A glutamate near the end of a helix is the focal point of this site on a CRM domain-containing protein, the target of the nanobody studied here. All structures and outcomes below are computed predictions, plausible but untested by experiment.

Target sequence: MTDTTAVTLTPAEKKALKAQAHALDPVVLIGDKGLTPNVVKEIDMNLNAHGLIKVRVAGDDREARLEYAQAICDETGAALVQHIGKLLVLFRPKAEDSEKAKAKSRPKPKGPRQTKRQFASKA

Starting nanobody: QWQLVESGGGLVQAGGSLRLSCTASGFDIEDGRMAWYRQTAGNEREWVAFITSIGRINYAKSVKGRFTISRDNAKNTVYLQMNSLKPEDTAVYYCATRVFGGPGRSEQHWGQGTPVTVSS

In silico complex, binder last:
């Protein structure tokens, strides 16, 4: 299986996201029924709204939590930032932020090509 | 018992179009990831497209802009619309699914395949 659209994080990016996630409250609970399609939809909505989220998993089955984390990442394209206790920290750039990042990563070359006031008079 | 049945393959001239269908039984396609793969003789199966349970879609570079994956949850069917077909699209096309649940990982399940031949 080759899912090349999943988010890939460098160690530095992951460290920064872990720090940001410390203060977050969980926004989704995976309950006794496990990972269901409705739970995946809820996770997707929260990733769209926030980018970085915490998910709490009920119960004490660590192996199931790892399987849920993998399935969520496969389905949503998110990266698993951290698995601590019964919490999964997930990150996916928001669609709006991803478009801004693409635009920013193709900035106009630094130089005398244009300034903000001169570009308003293109002819 | 889980089954995936592909249909819609056949012989078509280059530049033509085909629509493949994959109908699932024994499970709901919205509970998992649906994908199309293709295989030519002597080669490994090549990923073509997927649609996830939440509707995320992606395509292999070689087919992007020409192929469209979609699904109809009410008919439990996923489609691959193939336009602007080229001889190099000749392959057996397989539908595959990975559904949530169970200990371990979701297992990937395959259909029997539907052959597509694109003549020059």
């Amino acid at each position: 299986m080759t899912d090349t659209t999943a988010v890939t994080l460098t160690p530095a990016e992951k460290k920064a996201l872990k720090a940001q996630a410390h203060a977050l409250d969980p926004v989704v609970l995976i309950g006794d029924k496990g990972l269901t399609p409705n739970v995946v939809k809820e996770i997707d909505m929260n990733l769209n709204a926030h980018g970085l989220i915490k998910v709490r998993v009920a119960g004490d089955d660590r192996e199931a939590r790892l399987e849920y984390a993998q399935a969520i990442c496969d389905e949503t394209g998110a990266a698993l930032v951290q698995h601590i206790g019964k919490l999964l920290v997930l990150f996916r750039p928001k669609a709006e932020d991803s478009e801004k990042a693409k635009a920013k990563s193709r900035p106009k070359p630094k130089g005398p090509r244009q300034t903000k006031r001169q570009f308003a008079s293109k002819a | 018992q889980w089954q995936l049945v592909e249909s819609g393959g056949g012989l078509v001239q280059a530049g033509g179009s085909l629509r493949l269908s994959c109908t699932a039984s024994g499970f709901d396609i919205e509970d998992g990831r649906m994908a199309w793969y293709r295989q030519t003789a002597g080669n490994e199966r090549e990923w073509v497209a997927f649609i996830t349970s939440i509707g995320r879609i992606n395509y292999a570079k070689s087919v992007k802009g020409r192929f469209t994956i979609s699904r109809d949850n009410a008919k439990n069917t996923v489609y691959l619309q193939m336009n602007s077909l080229k001889p190099e699209d000749t392959a057996v096309y397989y539908c595959a699914t990975r559904v949530f649940g169970g200990p371990g990982r979701s297992e990937q399940h395959w259909g029997q395949g539907t052959p597509v031949t694109v003549s020059s």

Numbering runs sequentially along each chain, with no antibody scheme. The glutamate is the target's Glu75, which hydrogen-bonds with the binder's Thr52, Ser53 and Arg56 in CDR2 and touches Phe100 in CDR3. Each round makes replacements in the reference, the best design so far.

## Round 1: Ser53 and Gly104

Ser53→Lys/Gly104→Tyr is modeled first, and it appears to impair binding severely. In the reference, Ser53 hydrogen-bonds to the target's Glu75 through both backbone and side chain, while Gly104 in CDR3 grazes the target's Glu67. The variant cannot be placed reliably. Lysine may fit poorly despite its complementary charge, but the two effects cannot be separated.

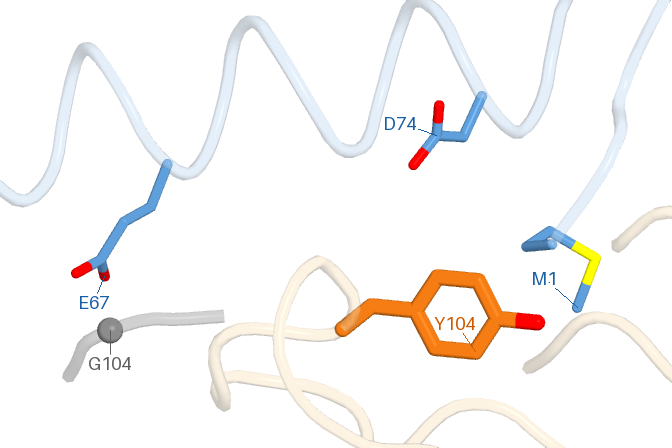
Gly104→Tyr laid onto the reference pose, with the old residue gray, the new one orange, and target Met1, Glu67 and Asp74 blue. Here and below, any dashes link polar atoms that lie close in one sampled model; the description keeps to bonds found in a majority of the models.

## Round 2: Asn58

On this prediction, Asn58→Asp in CDR2 would make binding about the same. Asparagine skims the target's Thr4 and Thr5. In a shifted pose, aspartate rests against Thr5 but approaches the like charge of the target's Asp3. Packing and repulsion may cancel, and Asn58 stays.

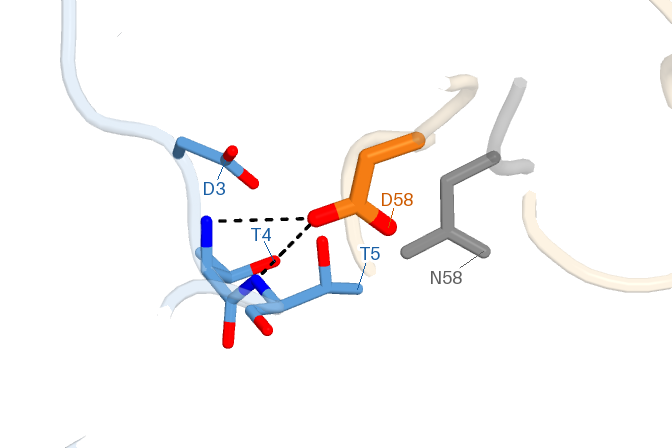
Asn58→Asp beside target Asp3, Thr4 and Thr5.

## Round 3: Asp31 and Arg33

The predicted affinity of the Asp31→Gly/Arg33→Asn variant comes out far behind the reference. These CDR1 residues originally lie against the target's Pro37 and Met1, respectively, and no dependable pose emerges once both are replaced. The shorter residues may remove support, or glycine may loosen the loop. Neither is kept.

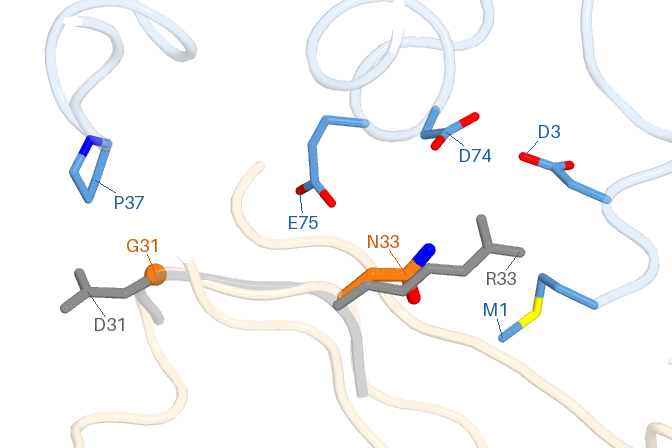
Asp31→Gly/Arg33→Asn laid onto the reference pose, with target Met1, Pro37, Asp74 and Glu75.

## Round 4: Ser53 and Ile54

In the model, Ser53→Ile/Ile54→Leu looks like neither a better nor a worse binder than the reference. Ile53 keeps the backbone hydrogen bond to the target's Glu75 and reaches its Pro37 and Val40. Like isoleucine, Leu54 meets the target's Lys41, Asp44 and Thr76, and it adds Val40 and Glu75. However, the pose moves and the binder's Asp31 leaves Pro37. The extra contacts bring no net gain, so the reference stands.

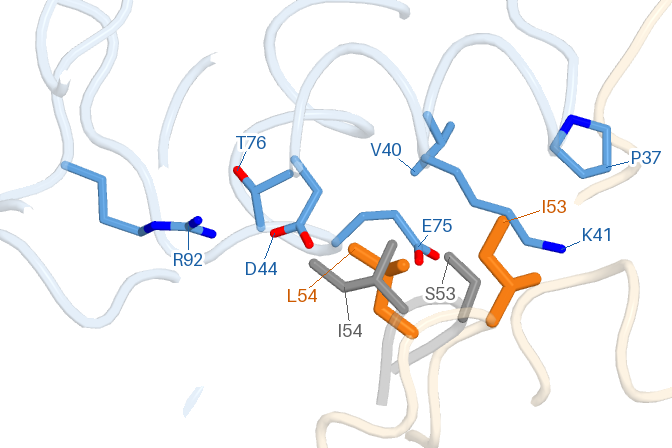
Ser53→Ile/Ile54→Leu among target Pro37, Val40, Lys41, Asp44, Glu75 and Thr76.

## Round 5: Ser53

As computed, Ser53→Arg renders the binder far less sticky toward the target. Serine's hydrogen bonds to the target's Glu75 give way to a complex with no trustworthy arrangement. Together with round 1, this suggests that a long, charged side chain does not suit the partly nonpolar space beside the glutamate.

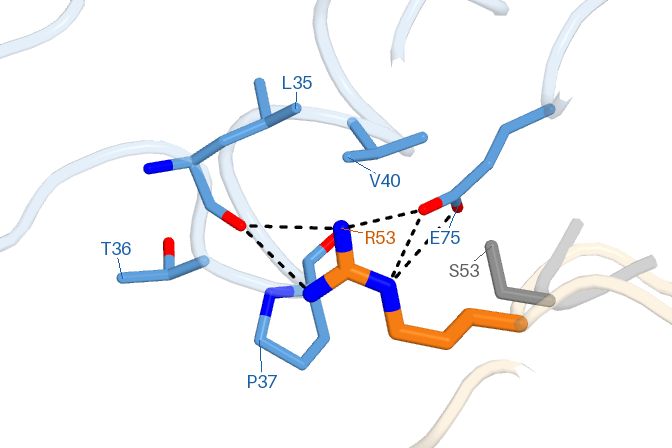
Ser53→Arg near target Leu35, Pro37, Val40 and Glu75.

## Round 6: Ser53

Here Ser53→Ile is modeled alone, and it appears to enhance binding. Isoleucine gives up serine's side-chain hydrogen bond to the target's Glu75, keeps the backbone one, and covers the target's Pro37 and Val40. The pose shifts, and the binder's Phe100 loses Val40.

Burying nonpolar surface probably outweighs the lost bond, and Ile53 enters the reference. The comparison also implies that Leu54 cancels this benefit in round 4.

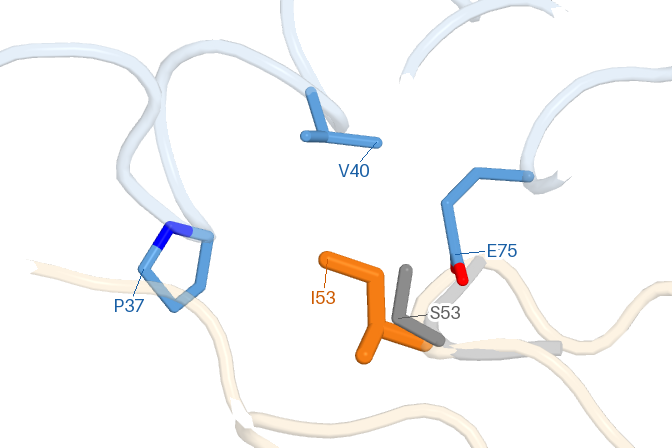
Ser53→Ile with target Pro37, Val40 and Glu75.

## Round 7: Ile53 and Arg56

Ile53→Leu/Arg56→Glu is predicted to make binding much weaker. In the reference, Arg56 forms a salt bridge with the target's Asp3 and hydrogen-bonds to its Thr5 and the backbone of Asp74 and Glu75. Glutamate cannot donate those bonds and brings negative charge to an acidic patch. That seems a likelier reason for the loss of a credible pose than the conservative change at 53, though neither is isolated. The pair is dropped.

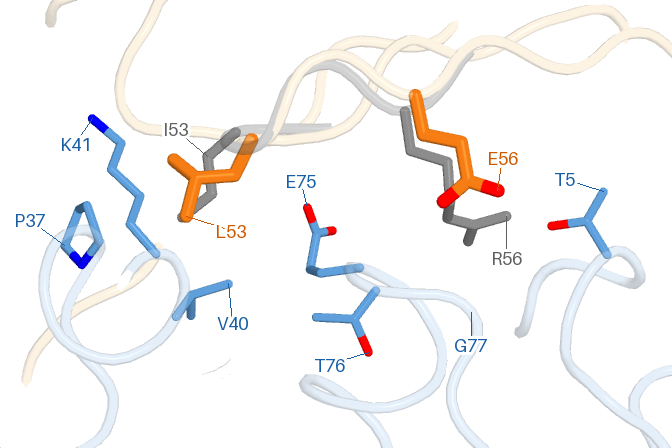
Ile53→Leu/Arg56→Glu with target Thr5, Pro37, Val40, Glu75 and Thr76.

## Round 8: Gln108

Set against the reference, the computed affinity of Gln108→Ile comes out about even. Neither side chain at this CDR3 position makes lasting contact with the target, which probably explains the indifference. Gln108 remains.

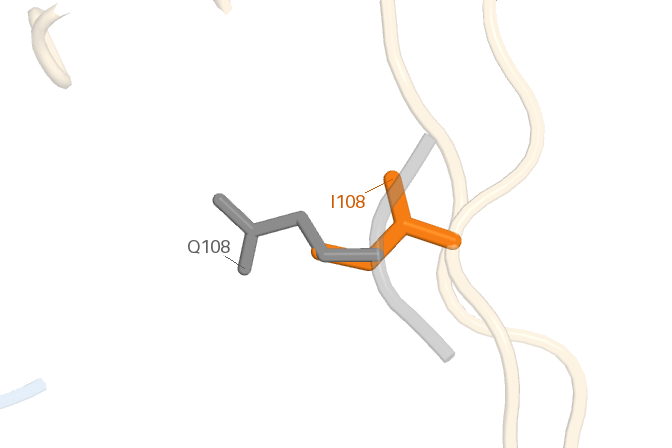
Gln108→Ile, with no target residue near enough to draw.

## Round 9: Thr52 and Ile53

The modeled Thr52→Lys/Ile53→Trp variant looks like a far worse binder than the reference. Thr52 normally nestles against the target's Glu75 and bonds to its backbone, with Ile53 alongside on the target's Pro37 and Val40. The variant has no convincing docked position, perhaps because the larger residues crowd this close approach, and it is set aside.

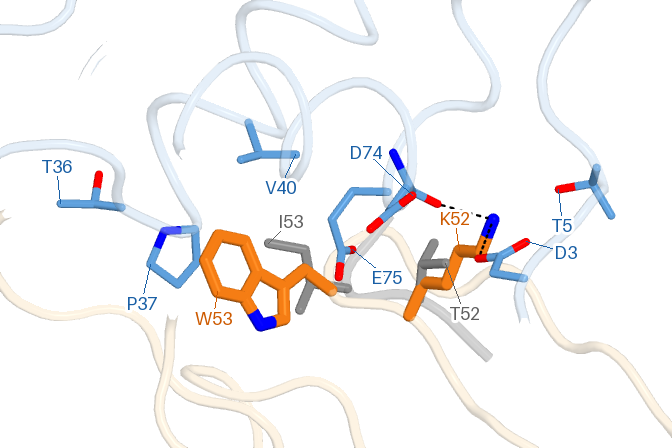
Thr52→Lys/Ile53→Trp near target Asp3, Pro37, Val40, Asp74 and Glu75.

## Round 10: Phe100

In the prediction, Phe100→Ile renders the binder stickier. The ring lies against the target's Leu35, Ala71 and Glu75, whereas isoleucine settles along Leu35, Thr36 and Pro37. Elsewhere, the binder's Ile54 gains contact with Glu75, while its Arg33 and Gly104 lose hydrogen bonds to the target's Asp74 and Tyr68. A compact, branched side chain may fit this stretch well enough to offset those losses. Ile100 is carried forward.

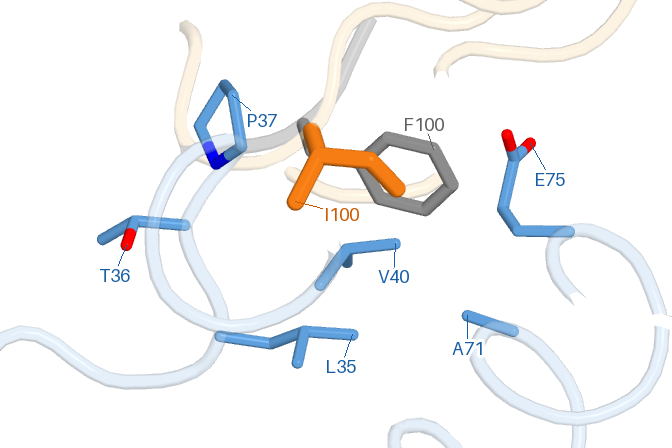
Phe100→Ile with target Leu35, Thr36, Pro37, Ala71 and Glu75.

## Round 11: Arg105

What is modeled here is Arg105→Ile in CDR3, and it appears to leave binding essentially unaffected. Contact with the target's Tyr68 is exchanged for contact with its Glu67 and Ala71, and the binder's Ile54 slips off the target's Glu75. The trade seems even, and Arg105 is retained.

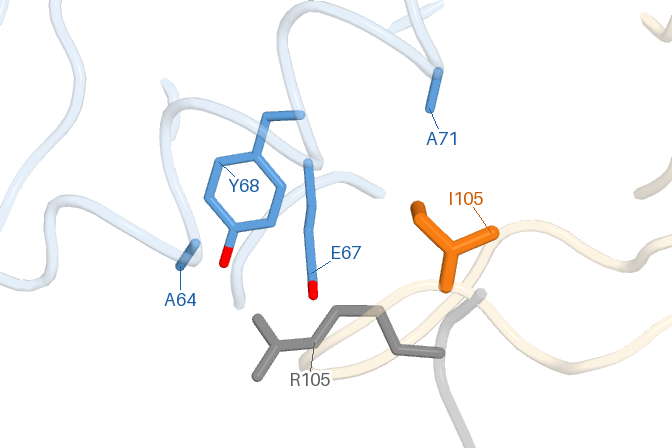
Arg105→Ile beside target Ala64, Glu67, Tyr68 and Ala71.

## Round 12: Thr52 and Ile53

On this prediction, Thr52→Ile/Ile53→Asn would make binding far weaker. Position 52 loses the hydroxyl that bonds to the backbone of the target's Glu75, and position 53 turns polar where it faces the target's Pro37. Either mismatch could explain why no reliable complex emerges. The reference is unchanged.

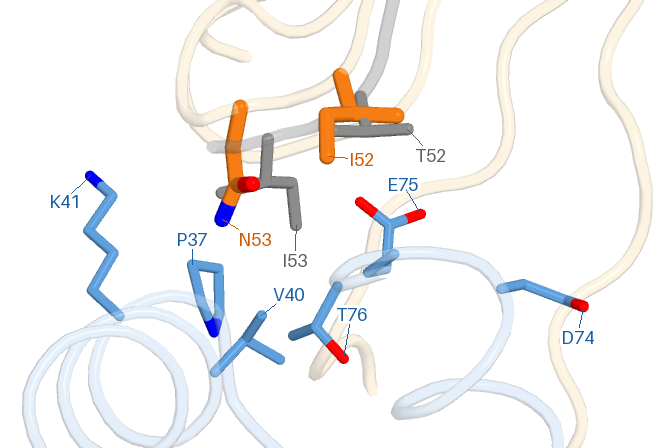
Thr52→Ile/Ile53→Asn laid onto the reference pose, with target Pro37, Val40, Asp74 and Glu75.

## Round 13: Arg33 and Ile54

The predicted affinity of Arg33→Lys/Ile54→Val comes out ahead of the reference. Arg33 only brushes the target's Asp74 and Glu75, but Lys33 forms a salt bridge with the former and a backbone hydrogen bond with the latter. Val54 keeps the target's Asp44 and trades Glu75 and Thr76 for Lys41. Better charge pairing, a smaller residue at 54, or both may be responsible. Both replacements are kept.

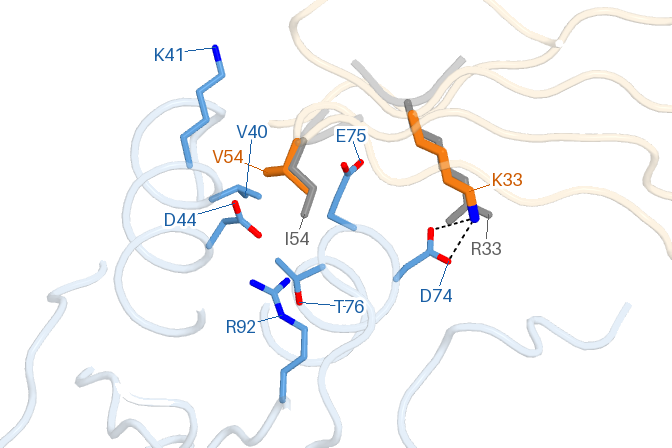
Arg33→Lys/Ile54→Val with target Lys41, Asp44, Asp74, Glu75 and Thr76.

## Round 14: Ile53 and Gly104

As modeled, Ile53→Leu/Gly104→Tyr looks like a better binder than the reference. Leu53 preserves isoleucine's contacts with the target's Pro37, Val40 and Glu75 and extends to Lys41. The binder's Ile100 also reaches Glu75, and its Arg105 gains a salt bridge with the target's Glu67.

Neither glycine nor tyrosine at 104 touches the target consistently, so leucine offers the more direct explanation, although tyrosine could act by reshaping CDR3. Both join the reference.

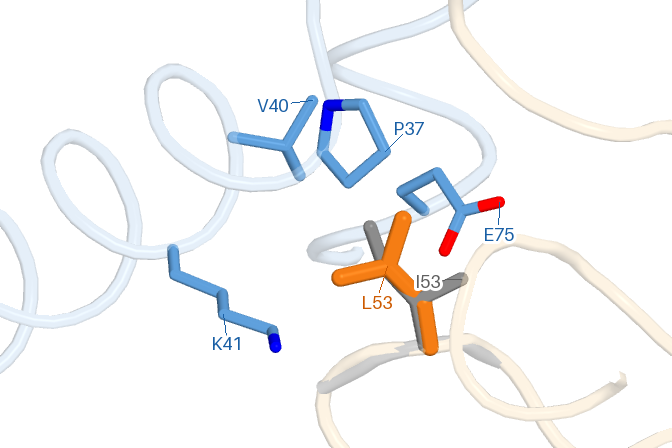
Ile53→Leu among target Pro37, Val40, Lys41 and Glu75.

## Round 15: Lys33 and Leu53

By computation, Lys33→Arg/Leu53→Ile renders the binder less sticky. Arg33 swaps lysine's backbone hydrogen bond to the target's Glu75 for a salt bridge and bonds to the Asp74 backbone, while Ile53 loses the target's Val40.

As the pose shifts, the binder's Asp31 pairs with the target's Lys41, but its Phe50 leaves the target's Asp3, and its Arg56 loses hydrogen bonds to the target's Thr5 and Glu75. The new salt bridges apparently fail to repay those losses, and neither replacement is adopted.

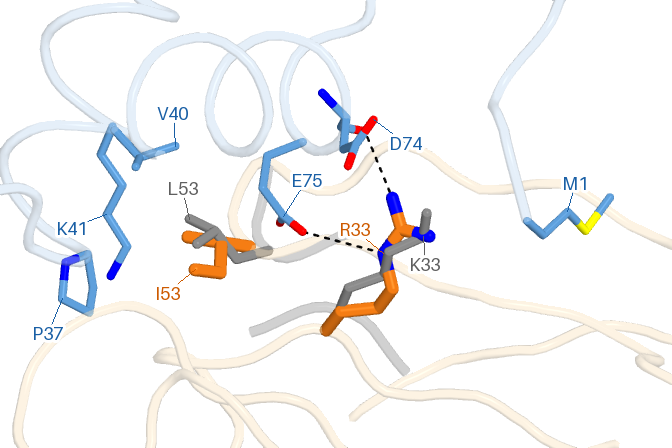
Lys33→Arg/Leu53→Ile with target Pro37, Val40, Lys41, Asp74 and Glu75.

## What the predictions favor

The best design overall comes from round 14: QWQLVESGGGLVQAGGSLRLSCTASGFDIEDGKMAWYRQTAGNEREWVAFITLVGRINYAKSVKGRFTISRDNAKNTVYLQMNSLKPEDTAVYYCATRVIGGPYRSEQHWGQGTPVTVSS

It carries Arg33→Lys/Ser53→Leu/Ile54→Val/Phe100→Ile/Gly104→Tyr and is predicted to bind far better than the start, with moderate confidence in the modeled interface.

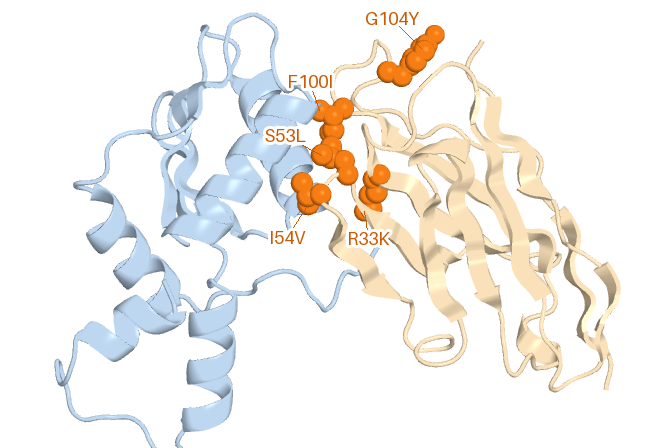
The final complex, with the target pale blue, the binder pale orange, and side chains that differ from the start as orange spheres.

The predictions favor a binder that surrounds the target's Glu75 with hydrogen bonds and covers the neighboring nonpolar patch. On the polar side, keep a small hydroxyl residue at binder position 52 and arginine at 56, which links the target's Asp3 and Thr5 to the backbone at the helix end. Lys33 and Val54 are favored together. All four preferences rest partly or wholly on paired replacements.

On the nonpolar side, medium aliphatic side chains do best: leucine or isoleucine at binder position 53, against the target's Pro37 and Val40, and isoleucine at 100, along the target's Leu35 to Pro37.

Avoid arginine at 53, and treat lysine, tryptophan and asparagine there as suspect, along with larger residues at 52, an acid at 56, and shortening 31 and 33 together. Isoleucine at the binder's peripheral positions 105 and 108 brings no predicted gain, and extra salt bridges seem a poor bargain when they disturb the binder's Arg56.